# Shaping a nanobody against a Haloprofundus DUF2171 protein

The target, from a DUF2171 domain-containing protein of Haloprofundus: MASQLSEDDVDKPVYDDDGNEVGTVDEVTDEGFYLRFGEGVQVTWSGADEERYPIGSGSVADVTADRVTLEGDFEG

The starting nanobody: QVQLVETGGGLVQPGGSLRLSCTASGFTFSKSFMNWVRQAPGKGLEWLSGINKDGGTTYYADSVKGRFTISRDNAKNTLYLQMNSLQPDDTAVYFCAKAQLLQDFSGRPVNLIYYWGQGTQVTVSS

Here is the predicted structure of the unmutated complex.
């Protein structure tokens, strides 16, 4: 079901599993990708005001022509 | 479409109290870890408090522990923050926030925090 990320996915919008856009793909690596944060998004407990953050491929549920979808299983 | 609407802010004197509310829609509120954060003028975002999906476990930053109480009403899709003993340093825009648990490159957990509302202004001044 999930496709591997590639450099062709840079700038692709990234969504959570509820359909909310949370940012875009900034850079793809062998371990996953750097998420460039959308408006009102950041990581908790680590570097406030970071503009992007490394997200592991284990958090990627799906990659389509139009978007990257993240795993949405926080407390749910 | 996710919406988070914060209300209940205002002007209070030092030592006063306010109760903030956040009404949520567009996601499954009852399955979400919810948080309050604030941003003081010219400062970065500060995490204040969190609450698990059923309200059984609550978390507080040291700066507000003992003065603030987080709670939720899942039937009303509403998150609350009771703020007591307010001080001038509590002056800020307060936002409620949804969190999502993700993994970093090493597989370690990281919380992605979404604070999409306009927030509610709290001003503590004598």
């Amino acid at each position: 079901m999930a496709s591997q990320l590639s450099e062709d996915d840079v700038d692709k919008p990234v969504y959570d599993d509820d359909g909310n856009e949370v940012g875009t793909v900034d850079e793809v690596t062998d371990e996953g990708f750097y998420l460039r944060f959308g408006e009102g998004v950041q990581v908790t407990w680590s570097g406030a005001d970071e503009e992007r953050y490394p997200i592991g491929s284990g958090s990627v549920a799906d990659v389509t022509a139009d978007r990257v979808t993240l795993e949405g299983d926080f407390e749910g | 479409q996710v919406q988070l609407v914060e209300t209940g802010g205002g002007l209070v004197q030092p030592g006063g109290s306010l109760r903030l509310s956040c009404t949520a829609s567009g996601f499954t509120f009852s399955k979400s870890f919810m948080n309050w954060v604030r941003q003081a003028p010219g400062k970065g975002l500060e995490w204040l408090s969190g609450i698990n999906k059923d309200g059984g476990t609550t978390y507080y930053a040291d700066s507000v522990k003992g003065r603030f109480t987080i709670s939720r009403d899942n039937a009303k899709n509403t998150l609350y923050l009771q703020m007591n003993s307010l001080q001038p340093d509590d002056t800020a825009v307060y936002f409620c926030a949804k969190a999502q648990l993700l993994q970093d490159f090493s597989g370690r957990p990281v919380n992605l925090i979404y604070y999409w509302g306009q927030g509610t202004q709290v001003t503590v001044s004598s």

The nanobody reaches the site mainly through its CDR3 loop, which pairs with the target's Gln42–Thr44 strand and covers nonpolar residues such as Val22, Ile55 and Leu70. Residues are numbered sequentially along each chain, not by an antibody scheme. All structures and binding effects are computed predictions, with no experiments behind them.

Each design modifies the baseline, the best sequence up to that point.

## The CDR3 contact surface

What does V110M, a longer side chain in CDR3, do? The modelled interaction stays about the same, so valine remains. Val110 rests against target Val43 and Tyr53, whereas methionine meets Pro54. Contacts elsewhere come and go, and the exchanges may cancel.

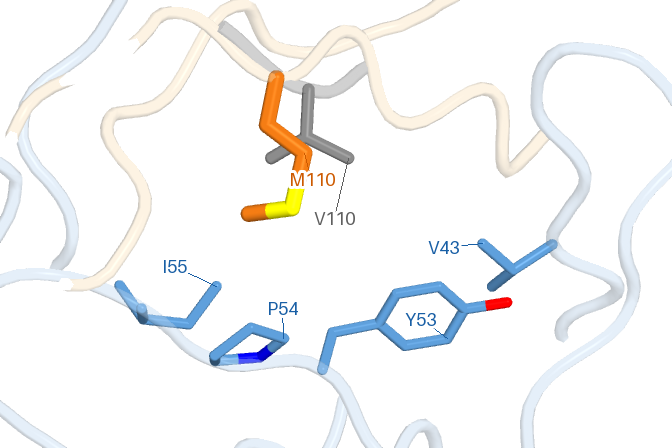
V110M near target Val43, Tyr53 and Pro54, with the old side chain gray, the new one orange and target residues blue. Dashes in these pictures mark polar contacts in a single prediction; the discussion ignores those that don't recur across predictions.

Does moving a side-chain branch with I113L matter? Predicted binding hardly changes, and the baseline stands. Leucine gives up isoleucine's contact with target Thr44 but keeps the backbone hydrogen bond to Gln42, suggesting that this side-chain contact contributes little.

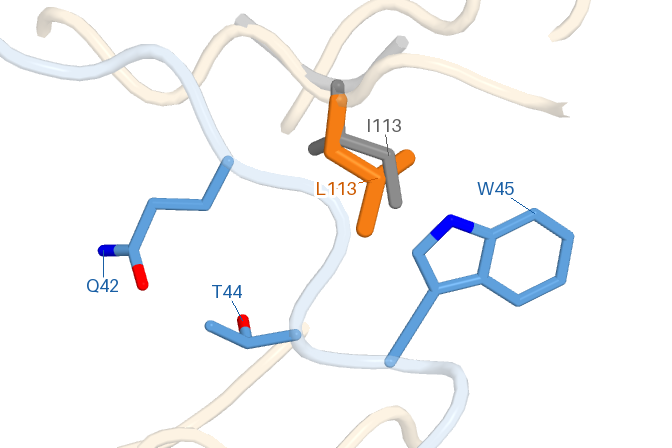
I113L beside target Gln42, Thr44 and Trp45.

How do Q100I and L101M fare together, early in CDR3? They leave the modelled interaction much as it was and are dropped. Ile100 trades a hydrogen bond to the target's Glu71 backbone for contact with Asp16 and Gly72. Met101 still touches target Phe74 and adds a backbone bond to Asp73.

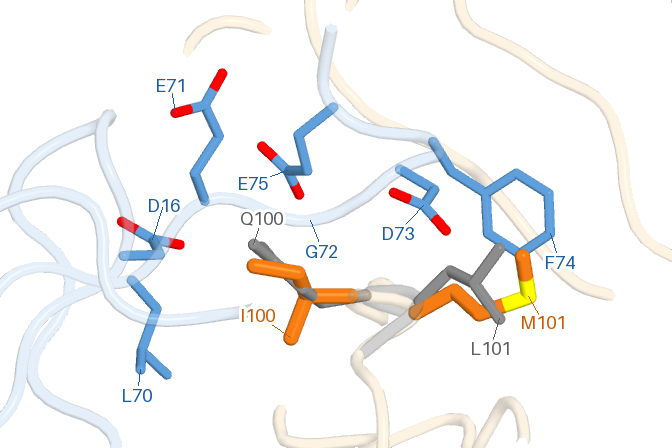
Q100I and L101M near target Asp16 and Glu71 through Phe74.

What about Q100L with L112I? The modelled interaction gets stronger, and this design becomes the baseline. Leu100 exchanges the bond to target Glu71 for packing against Asp16, Val22, Leu70 and Gly72. Ile112 keeps target Phe37 and gains Val43, while leaving Val22, Leu35 and Val41.

Leu100 reaches nonpolar residues that Ile100 misses, and shielding them from water could explain the gain. Neither replacement is tested alone, however, so the credit belongs to the pair.

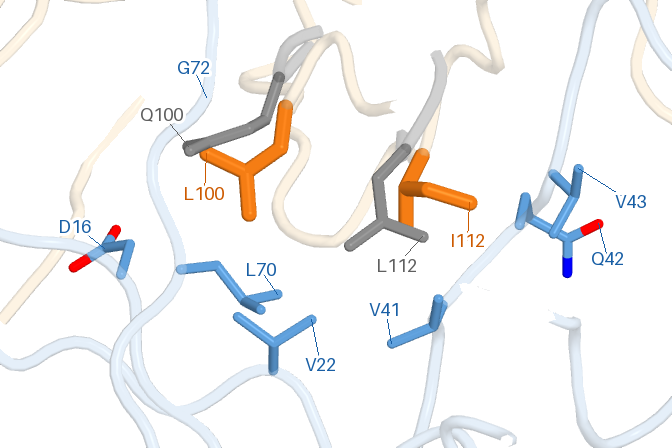
Q100L and L112I among target Asp16, Val22, Val43 and Leu70.

## CDR2 and the two sides of CDR3

Is removing a negative charge from CDR2 with D54N noticeable? The prediction is essentially unchanged, so Asp54 stays. Neither side chain makes lasting contact with the target, which probably leaves the charge little to act on.

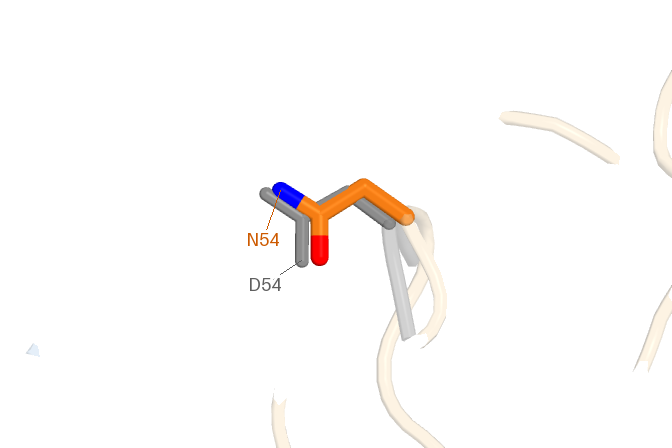
D54N, with no target residue close enough to draw.

What happens when CDR3 takes V110I and N111V? The modelled interaction becomes far weaker, and both are discarded. Asn111 hydrogen-bonds to target Thr44 through backbone and side chain and lies against Trp45; valine holds none of these contacts. Ile110 leaves target Tyr53 and only grazes Pro54, and the nanobody shifts. Losing the polar network is a plausible cause, though either replacement could contribute.

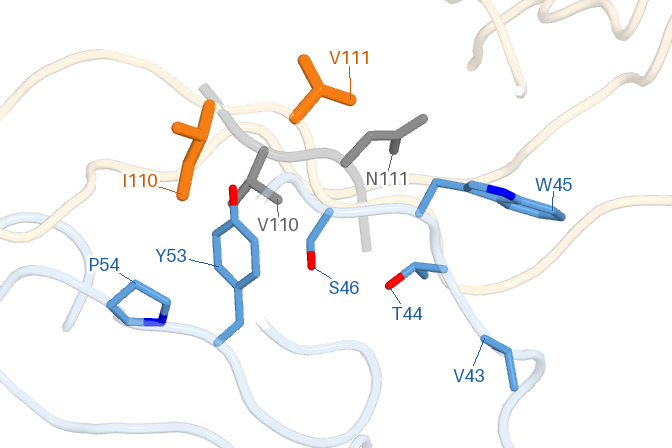
V110I and N111V near target Thr44, Trp45, Tyr53 and Pro54.

How does the loop respond to K98N with P109F? Predicted binding falls sharply, so the baseline holds. There, Lys98 forms a salt bridge with target Asp16, and Pro109 sits against Trp45. The new design cannot be placed reliably, leaving its contacts unknown. The loss of a positive charge, of proline's rigidity, or of both may be responsible.

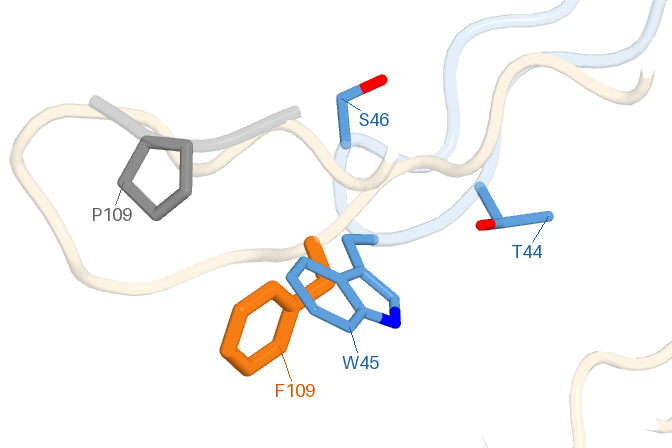
P109F laid onto the earlier design's pose, near target Thr44, Trp45 and Ser46.

What do two aromatic rings, L101F and I113F, bring? They weaken the modelled interaction and are not kept. Residue 101 moves from target Trp45 to Phe74, and residue 113 switches its backbone bond from target Gln42 to Thr44. The nanobody sits differently, and its Thr28 loses hydrogen bonds to target Asp18.

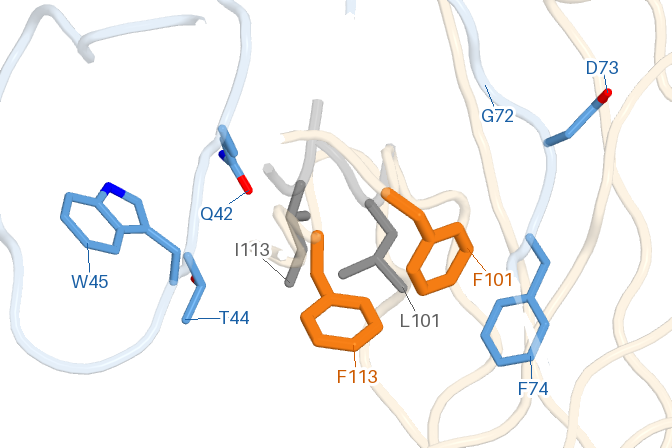
L101F and I113F with target Gln42, Thr44, Trp45 and Phe74.

And I113F alone? The modelled interaction is far weaker than the baseline's, so isoleucine stays. The switch from target Gln42 to Thr44 recurs, again with a shifted nanobody. Since leucine is tolerated here, the ring's bulk probably pushes the strand pairing out of register. L101F appears to soften the damage in the paired design.

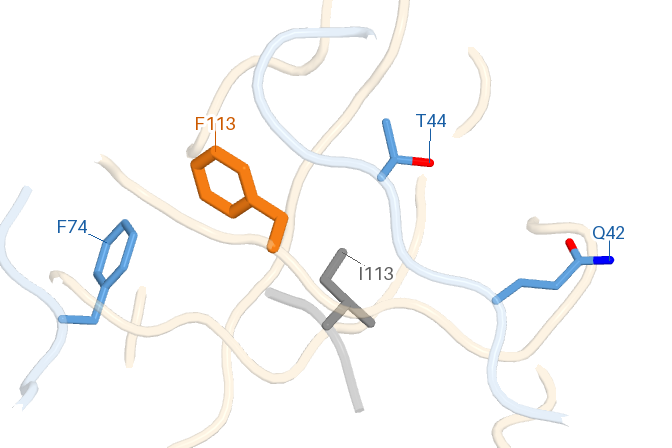
I113F near target Gln42, Thr44 and Phe74.

Does L102I, a swap between isomers, make a difference? It greatly weakens predicted binding and is rejected. Leu102 nestles against target Ile55, Ser59 and Leu70; isoleucine keeps the first two but meets Tyr53 instead of Leu70. Branching nearer the backbone may fit this patch poorly, despite similar hydrophobicity.

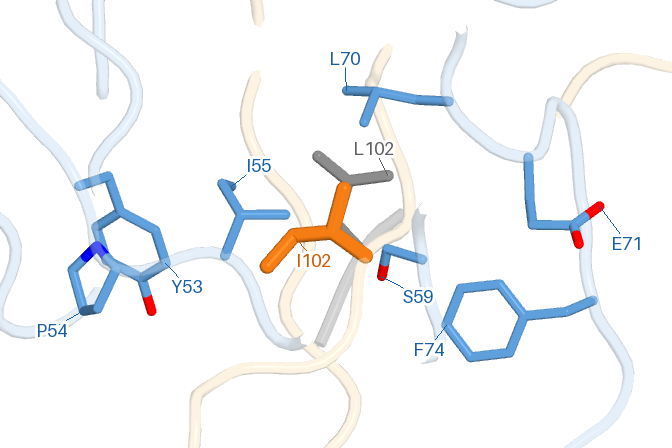
L102I among target Tyr53, Ile55, Ser59 and Leu70.

## Around CDR2

What follows from N52R, which puts a long, positive side chain in CDR2? The modelled interaction strengthens, and N52R joins Q100L and L112I in the baseline. Asn52 only brushes target Glu75. Arginine forms salt bridges with Asp73 and Glu75 and hydrogen-bonds to the backbone of Asp73 and Phe74. Its reach and charge seem well matched to this acidic target loop.

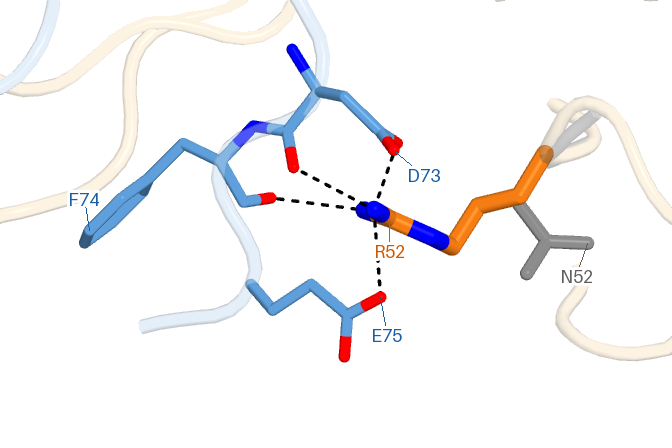
N52R beside target Asp73, Phe74 and Glu75.

Does nearby G56S have an effect? Computed binding stays level, and glycine is retained. Neither residue engages the target steadily, so the added hydroxyl apparently finds no partner there.

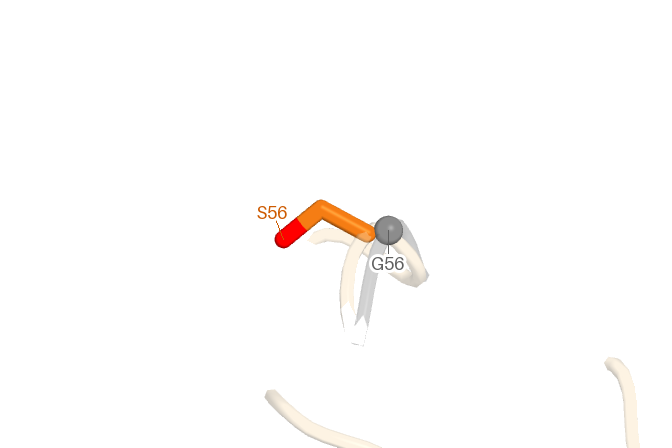
G56S, with no target residue near enough to show.

## CDR3 and CDR1

What if CDR3 gains bulk through L102F and sheds it through N111G? The result is a much weaker modelled interaction, and neither is carried forward. Phe102 keeps target Ile55 but loses Ser59 and Leu70. Gly111 merely skims target Val43 through Trp45, without the hydrogen bonds to Thr44. Both sites lose contacts, so their shares of the cost cannot be separated.

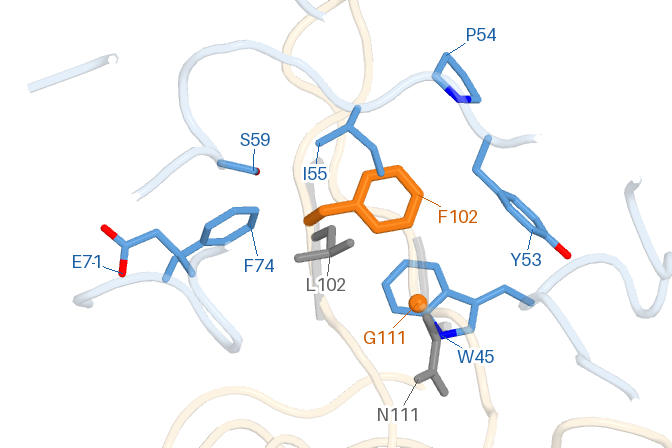
L102F and N111G near target Trp45, Ile55 and Ser59.

How does a large ring in CDR1, G26Y, play out? It makes little difference to the prediction, and the baseline is unchanged. Gly26 lies just within reach of target Asn20, and tyrosine finds no stable contact, suggesting that the extra surface goes unused.

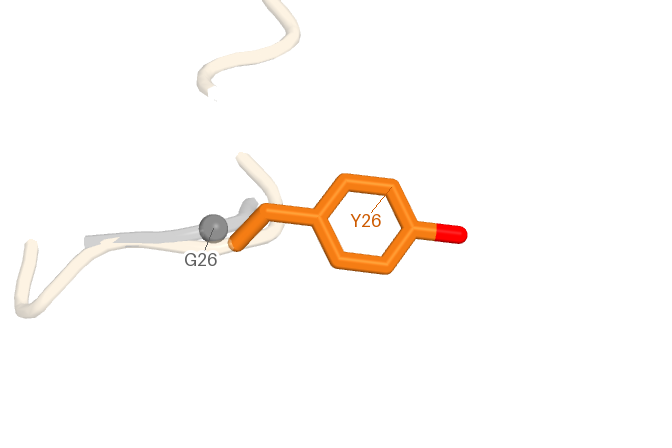
G26Y, with no target residue within drawing range.

What about N111S, a smaller residue that is still polar? The modelled interaction gets weaker, so Asn111 remains. Serine touches target Thr44 only lightly, losing the hydrogen bonds and the Trp45 contact. This lone replacement suggests that asparagine's length and amide matter, consistent with the valine and glycine designs.

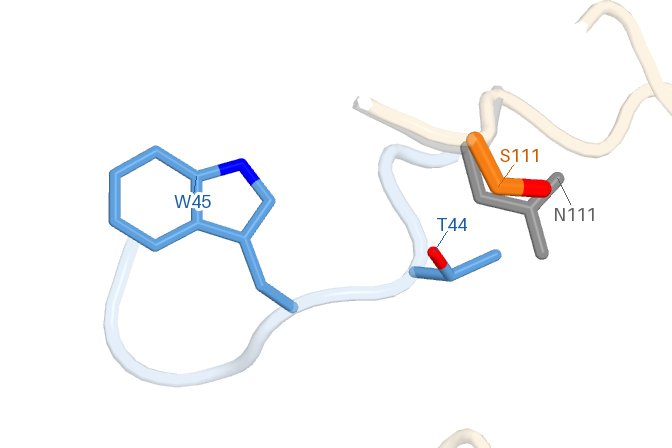
N111S beside target Thr44 and Trp45.

What does P109W do in CDR3? Predicted binding drops steeply, and proline stays. Pro109 contacts both Trp45 and Phe74 of the target, while tryptophan keeps only Phe74. Binder Lys53 also loses its salt bridge to target Asp73. A compact, rigid residue may be needed to shape the loop, which would also fit the design containing P109F.

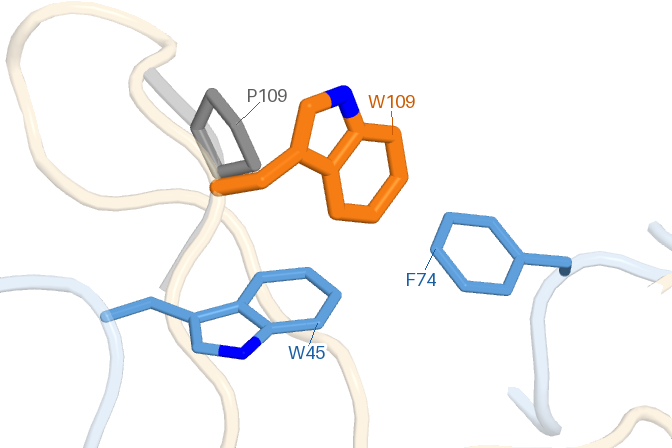
P109W beside target Trp45 and Phe74.

## The whole interface

The best design carries N52R, Q100L and L112I: QVQLVETGGGLVQPGGSLRLSCTASGFTFSKSFMNWVRQAPGKGLEWLSGIRKDGGTTYYADSVKGRFTISRDNAKNTLYLQMNSLQPDDTAVYFCAKALLLQDFSGRPVNIIYYWGQGTQVTVSS

Its modelled interaction is far stronger than the starting nanobody's, though confidence in the predicted interface is moderate.

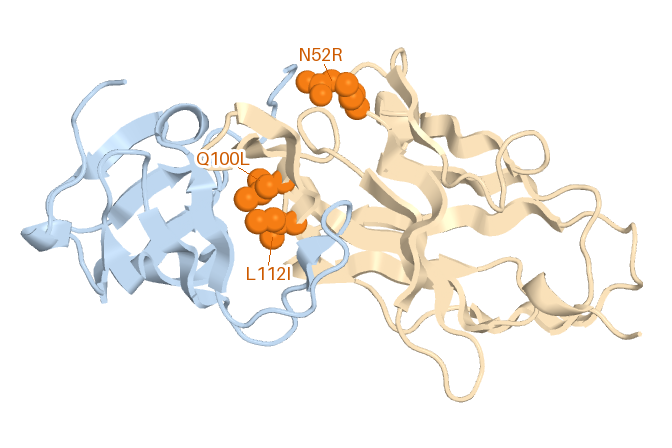
The final complex, with the target pale blue, the binder pale orange and side chains that differ from the start as orange spheres.

The predictions favor a closely fitted CDR3. Its Leu100, introduced alongside Ile112, and Leu102 cover the target's nonpolar Val22, Ile55 and Leu70. Binder Asn111 bonds to target Thr44, isoleucine or leucine at 113 preserves pairing with target Gln42, and compact Pro109 meets target Trp45 and Phe74. Binder Gln103, Phe105 and Tyr114 also carry contacts, though no design tests them.

Positive side chains are favored where they reach acidic target residues: Arg52 at Asp73 and Glu75, and probably Lys98 at Asp16. The predictions argue against aromatic rings at binder positions 109 and 113, reshaping Leu102, and replacing Asn111. The replacements tried at 26, 54 and 56, which make no steady contact, offer no predicted gain.